Researcher: The target is a type II toxin-antitoxin system mRNA interferase toxin of the RelE/StbE family, from Desulfuromonadia, possibly just one domain of it.

Target sequence: MAWKVEISNIAERQIRKLDRPIQKRILDWLDDRIDGCKDPRHFGEPLKGDRAGLWRYRIGPYRILCELQDGRLVVLALNVGHRREIYSRKIKK

Starting nanobody, numbered sequentially along the chain: EVQLVESGGGLVQAGGSLGLSCSASGLTISSYSMGWYRQAPGKQREFVARITKGGVTDYADTVKGRFTISRDNAKNTVYLQMNSLKPEDTAVYYCSSHKISSPDYWGQGTLVTVSS

Predicted complex (target, then binder):
């Protein structure tokens, strides 16, 4: 069963604020590794604490926080940001 | 200009077989997930089969075991082999492409008619 990447409105706006080369790097990484994959949990790690239930991917200094929706086979990107900013902000679920 | 062109549709007797092809131009399918959808008269378009760029396939329950999707990246072509055809398989079959950084593309469709 193949999983599909969806990007939330918030994550889309966060991506669009990045320099164009960085936007491409993030979207290509998702396209190459996650979109169409058999197991999206293979590439990242689960979050704990007040972010329990979310999944994180690392792309250089950037992080993608996702919800893995097993019933729909969807990886929903919720937030995208630099690792420094993601530690200083509340994560939206 | 991106074009997806389906071919191979036609009239076939129930229980028979038919192979569809989808030739792409203006895009390189090796970077895309490719799929087949169908639309019977008066009905909404429905998913038939999908093959990812890594070769993972997925099928609608109504066609599992009878239909096989495949891709030939060197020929820039996607195929749908349809076996054990039934009258309910009658529809216009559409080829599609998907990549998260690009718009989805659709072909014009090829008609498959299965007579009883």
């Amino acid at each position: 069963m193949a999983w599909k990447v969806e990007i939330s409105n918030i994550a889309e706006r966060q991506i669009r604020k990045l320099d164009r080369p960085i936007q491409k790097r993030i979207l290509d990484w998702l396209d190459d590794r996650i979109d169409g994959c058999k197991d999206p949990r293979h590439f990242g790690e689960p979050l704990k604490g007040d972010r329990a239930g979310l999944w994180r991917y690392r792309i250089g200094p950037y992080r993608i926080l996702c919800e893995l929706q097993d019933g729909r086979l969807v990886v929903l990107a919720l937030n995208v940001g630099h690792r420094r900013e993601i530690y200083s902000r509340k994560i939206k679920k | 200009e991106v074009q997806l062109v389906e071919s191979g549709g036609g009239l076939v007797q129930a229980g028979g077989s038919l192979g569809l092809s989808c030739s792409a131009s203006g895009l390189t399918i090796s970077s895309y997930s490719m799929g087949w959808y169908r639309q019977a008269p008066g009905k909404q378009r429905e998913f038939v089969a999908r093959i990812t760029k890594g070769g993972v396939t997925d099928y609608a329950d109504t066609v599992k075991g009878r239909f096989t999707i495949s891709r030939d990246n060197a020929k820039n072509t996607v195929y749908l082999q349809m076996n054990s055809l039934k009258p309910e398989d009658t529809a216009v079959y559409y080829c599609s492409s998907h990549k998260i950084s690009s718009p989805d593309y659709w072909g014009q469709g090829t008609l498959v008619t299965v007579s009883s």

Modeller: All the structures and outcomes here are computed predictions, not experimental measurements.

Researcher: Is predicted binding preserved, improved or reduced following S101K in CDR3?

Modeller: Reduced. Neither the starting design nor the mutant docks convincingly, so contacts cannot explain why lysine fares worse than serine. The starting design remains the current lead.

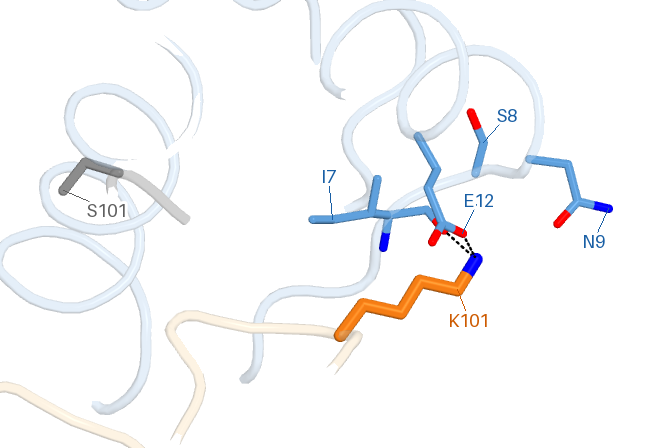
S101K near target Ile7, Ser8, Asn9 and Glu12, with the old side chain gray, the new one orange and target residues blue. These views use one predicted model apiece and draw its polar contacts as dashes; a bond that most other predictions lack is treated as absent in the text.

Researcher: Should I expect K99R, also in CDR3, to leave binding intact or change it?

Modeller: Change it, for the better. A credible pose emerges, with Arg99 lying against target Asp31 and forming salt bridges to Asp28, Asp31 and Asp32 on a target helix. Lysine is also positive, but arginine's broad guanidinium group is probably better at engaging several carboxylates at once. This mutant becomes the current lead.

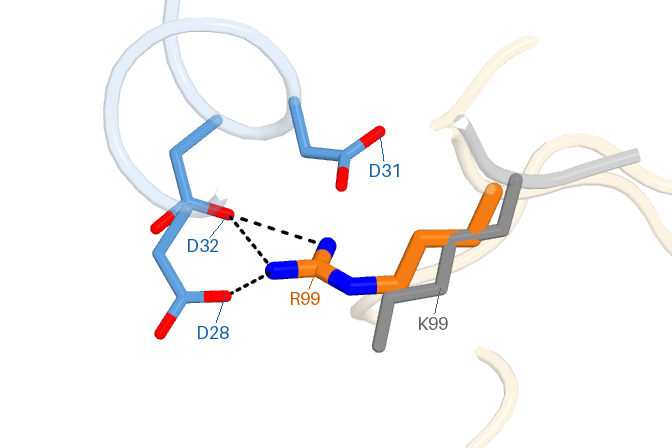
K99R beside target Asp28, Asp31 and Asp32.

Researcher: If we introduce I100L next door, should we expect the binder to improve?

Modeller: Yes, improvement is expected. Like isoleucine, Leu100 rests against target Val5, Leu30 and Asp31 and keeps a hydrogen bond from its own backbone to Asp31, though it drops a contact with target Asp35. No new contact explains the gain; leucine's shape may simply fit this partly hydrophobic patch better. I100L joins the current lead.

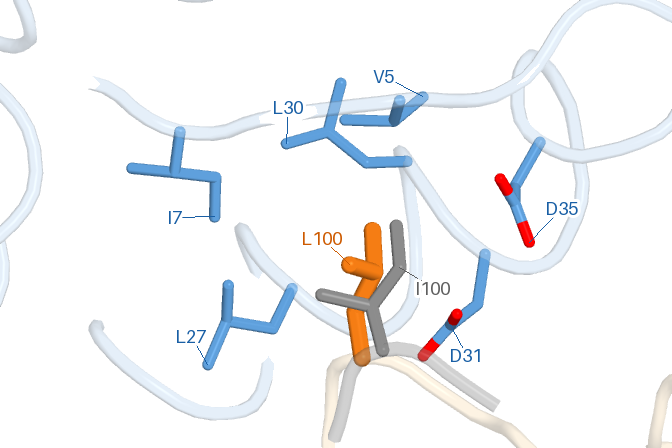
I100L among target Val5, Leu30, Asp31 and Asp35.

Researcher: Describe the change in predicted affinity from K53A in CDR2.

Modeller: Predicted affinity falls sharply. Lys53 donates a hydrogen bond to the backbone of target Asp31, which alanine's side chain cannot do, and the mutant has no reliable pose. CDR2 may need a polar link to this part of the target. The current lead stands.

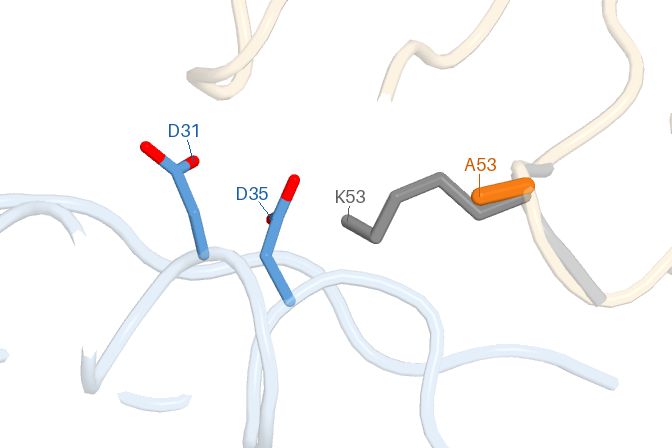
K53A overlaid on the earlier pose, near target Asp31 and Asp35.

Researcher: Is modelled binding preserved, improved or reduced following V56R+L100F?

Modeller: Greatly reduced. In the current lead, Val56 in CDR2 touches target Met1 and Ala2, while Leu100 sits against target Val5 and Leu30. The mutant no longer docks convincingly. A long charged chain or a rigid ring could each disturb those nonpolar contacts, but I cannot separate their effects. Neither is kept.

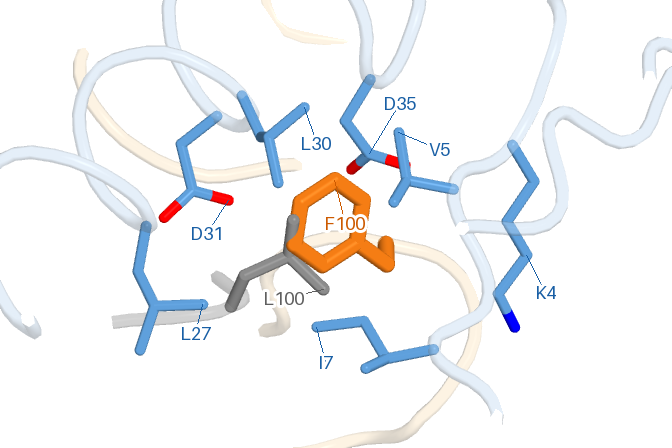
L100F overlaid on the earlier pose, near target Val5, Leu30 and Asp31.

Researcher: Should I expect S101K, on the current lead, to leave binding intact or change it?

Modeller: Change it, much for the worse. Ser101 touches target Leu27 and hydrogen-bonds to target Asp28 and Asp31, its backbone also bonding to Asp31. With lysine, the pose becomes uncertain. Despite the acidic surroundings, a short hydroxyl seems to fit better than a long positive chain. Serine stays.

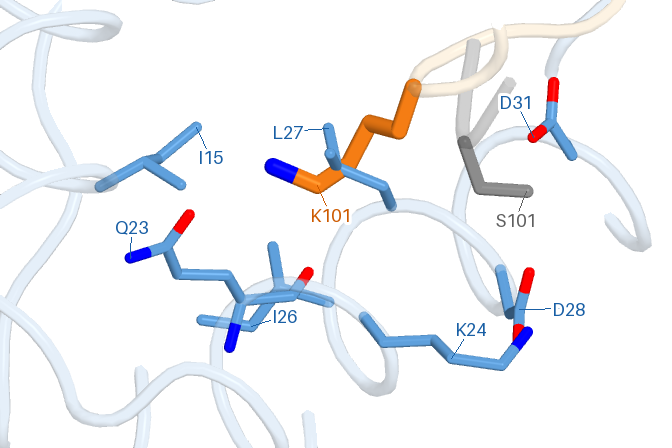
S101K overlaid on the earlier pose, near target Leu27, Asp28 and Asp31.

Researcher: If we introduce K53S+R99K, should we expect the binder to improve?

Modeller: No, expect a steep decline, with no dependable pose. The mutant gives up both Lys53, which bonds to the backbone of target Asp31, and Arg99, which bridges the target's aspartate cluster. That fits the earlier preference for arginine, although either substitution could be responsible. The current lead is unchanged.

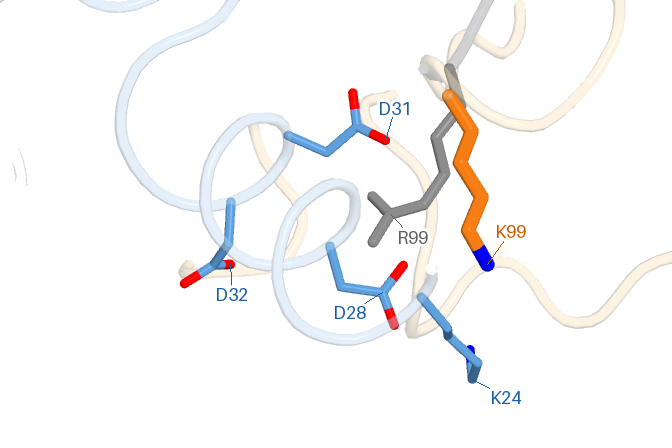
R99K near target Asp28, Asp31 and Asp32.

Researcher: What happens to predicted affinity with T52P+L100F?

Modeller: It falls a long way, and the model cannot place the binder reliably. Thr52 in CDR2 lies against target Gly36, and proline would remove its hydroxyl and constrain the loop. Phenylalanine may also be too bulky for Leu100's place beside target Val5 and Leu30, but it again comes paired, so the cause is unresolved. Both are dropped.

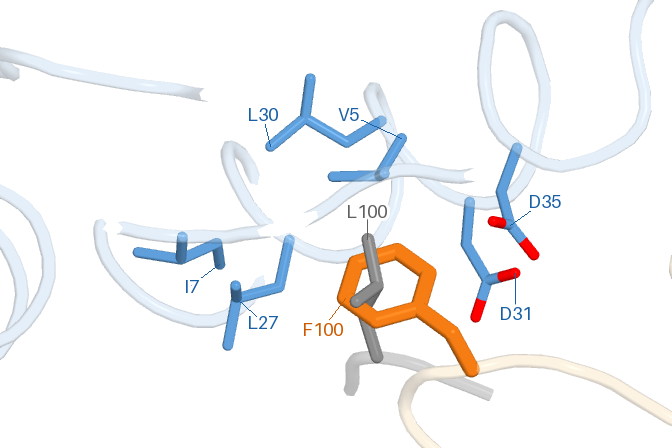
L100F near target Val5, Leu30, Asp31 and Asp35.

Researcher: Is predicted binding preserved, improved or reduced following S33T in CDR1?

Modeller: Much reduced. The binder's Ser33 only grazes target Asp35, yet adding a methyl group leaves the docking uncertain. So faint a contact does not account for the result. Serine is retained.

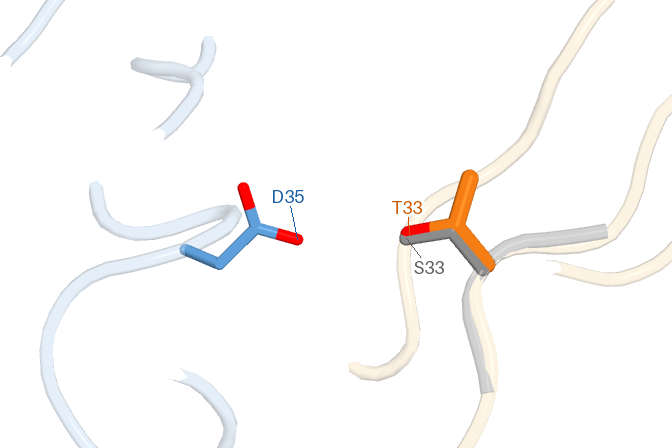
S33T overlaid on the earlier pose, near target Asp35.

Researcher: Should I expect K53A+G54Q to leave binding intact or change it?

Modeller: Change it, much for the better. Ala53 gives up lysine's bond and makes no lasting contact. But where Gly54 had no persistent partner, Gln54 hydrogen-bonds to the backbone of target Asp31, Asp32 and Asp35 and rests against target Gly36. Elsewhere in CDR2, Thr52 gains a bond to the backbone of target Gly36. Asp58 now bonds to the backbone of target Ala2 and touches target Met1, which Val56 lets go.

K53A alone did badly on the same lead, so glutamine makes the difference, probably because its amide replaces and extends lysine's link to the target backbone. Whether alanine helps alongside it is unknown. Both enter the current lead.

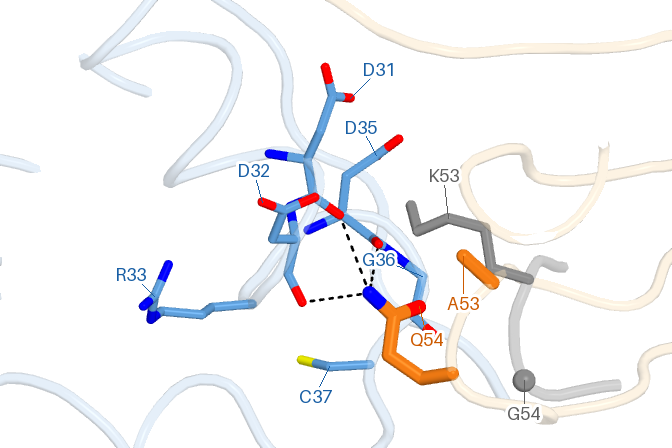
K53A+G54Q beside target Asp31, Asp32, Asp35 and Gly36.

Researcher: If we introduce V56Q+S101K, should we expect the binder to improve?

Modeller: No, expect a large decline, and an unresolved pose. Val56 now lies against target Ala2 and Lys38, while Ser101 still bonds to target Asp28 and Asp31. Lysine at 101 has already hurt on its own and could be enough here, so this says little about glutamine at 56. Neither is carried forward.

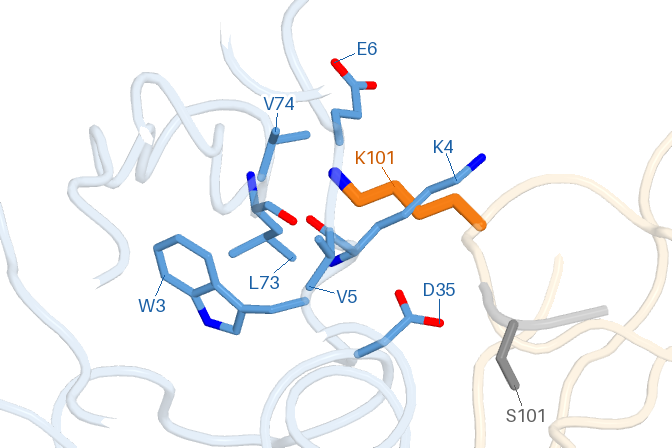
S101K overlaid on the earlier pose, near target Trp3, Val5, Glu6 and Asp35.

Researcher: Describe the change in predicted affinity from S33T on the current lead.

Modeller: Predicted affinity falls heavily, and the mutant finds no trustworthy placement. The binder's Ser33 now has no regular target contact at all. Threonine's branch might disturb the neighbouring binder loops, but that is conjecture. Serine stays.

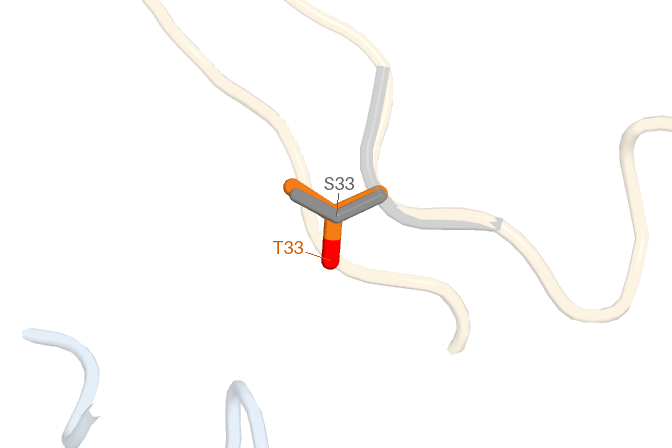
S33T overlaid on the earlier pose, with no target residue close enough to be drawn.

Researcher: Is modelled binding preserved, improved or reduced following D58L+L100I?

Modeller: Strongly reduced, although the binder still docks. Leu58 touches target Met1 and Ala2 but loses aspartate's hydrogen bond to the Ala2 backbone. Ile100 keeps all of leucine's contacts, which in the current lead include target Asp35. The missing bond is a plausible cause, but isoleucine was less favored earlier and may share the blame. Neither is kept.

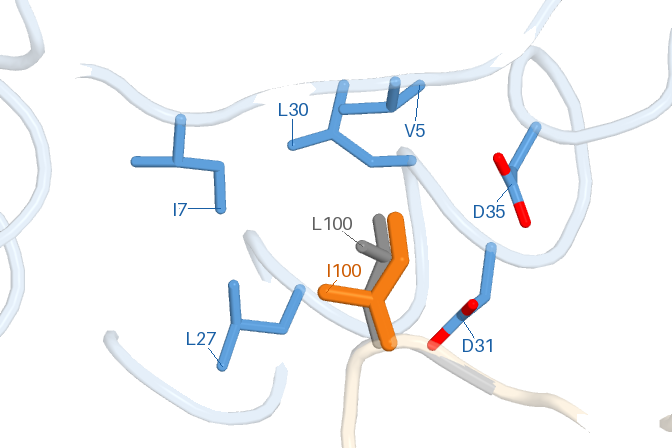
L100I among target Val5, Leu30, Asp31 and Asp35.

Researcher: Should I expect D58S to leave binding intact or change it?

Modeller: Change it, considerably for the worse. Ser58 holds neither target Met1 nor Ala2, and the pose shifts. Thr52 loses its bond to the backbone of target Gly36, and Gln54 loses those to target Asp31 and Asp32. This single substitution suggests that Asp58's carboxylate holds CDR2 in register, with effects beyond its own contacts. Aspartate stays.

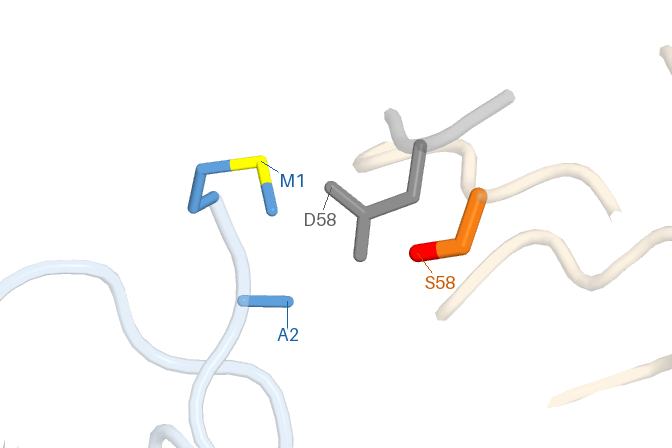
D58S near target Met1 and Ala2.

Researcher: If we introduce D58V+S101Y, should we expect the binder to improve?

Modeller: No, expect a major decline, with no convincing pose. Valine cannot reproduce Asp58's bond to the backbone of target Ala2. Tyrosine keeps a hydroxyl, but probably carries it too far out to mimic Ser101 at target Asp28 and Asp31. Either could be responsible, and the current lead stands.

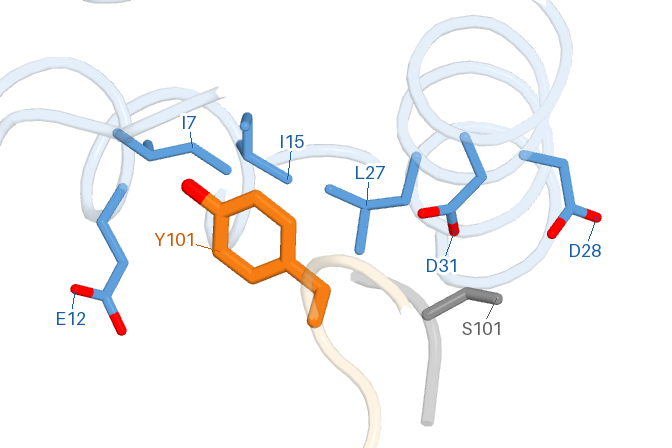
S101Y overlaid on the earlier pose, near target Leu27, Asp28 and Asp31.

Researcher: How does predicted affinity respond to T52I?

Modeller: It falls steeply, and the docking becomes unreliable. Thr52 sits against target Gly36 and hydrogen-bonds to its backbone. Isoleucine keeps the branched shape but is larger and has no hydroxyl, so lost bonding, crowding or both are likely reasons. Threonine is retained.

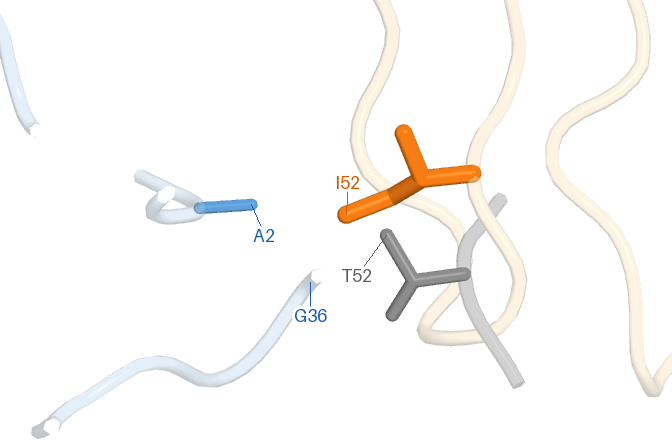
T52I near target Ala2 and Gly36.

Researcher: Is predicted binding preserved, improved or reduced following L100M?

Modeller: Markedly reduced. Leu100 nestles against target Val5, Leu30, Asp31 and Asp35, whereas the methionine mutant has no settled pose. Hydrophobicity alone seems insufficient, and a flexible, unbranched chain may fill this spot less well. Leucine stays.

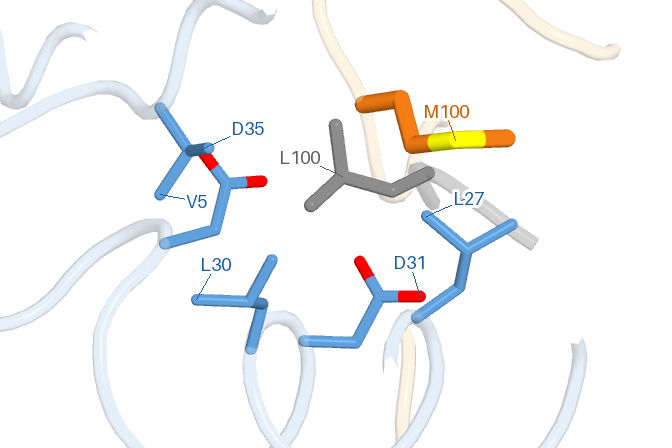
L100M overlaid on the earlier pose, near target Val5, Leu30, Asp31 and Asp35.

Researcher: Which design comes out best overall?

Modeller: The one carrying K53A+G54Q+K99R+I100L. It is predicted to bind far better than the start, and its interface is modelled with confidence.

Final sequence: EVQLVESGGGLVQAGGSLGLSCSASGLTISSYSMGWYRQAPGKQREFVARITAQGVTDYADTVKGRFTISRDNAKNTVYLQMNSLKPEDTAVYYCSSHRLSSPDYWGQGTLVTVSS

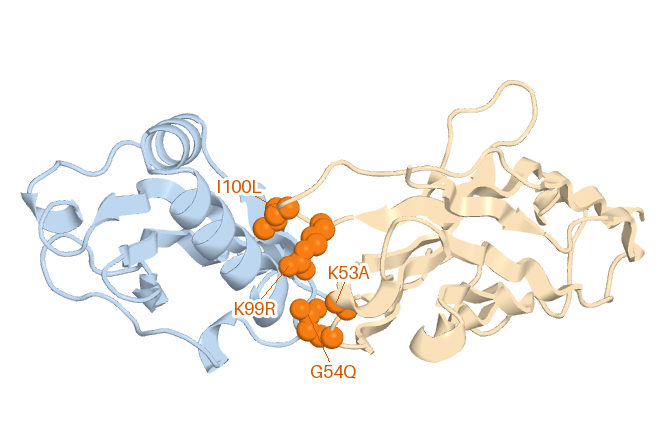
The whole final complex, with the target pale blue, the binder pale orange and side chains that differ from the start as orange spheres.

Researcher: What does this target want from a binder?

Modeller: The predictions favor a CDR3 that meets the target's acidic helix with precisely shaped side chains. That means arginine at 99 for target Asp28, Asp31 and Asp32, leucine at 100 for the patch at target Val5 and Leu30, and a small serine at 101 for target Asp28 and Asp31. The binder's His98 adds a hydrogen bond to target Asp35, though its importance is untested.

In CDR2, they favor polar side chains that bond to the target's backbone: Thr52 to Gly36, Gln54 to Asp31, Asp32 and Asp35, and Asp58 to Ala2. Val56 supplies nonpolar contact with target Ala2 and Lys38, but it is never varied alone.

They argue against lysine at 99 or 101, isoleucine or methionine at 100, isoleucine at 52, serine at 58, threonine at 33, and removing Lys53 without Gln54 to take over. Aromatics at 100 or 101 and hydrophobic residues at 58 also look unfavorable, though only in paired substitutions. Matching charge or hydrophobicity does not appear to be enough here: the predictions favor side chains that also have the length and shape to meet their partners.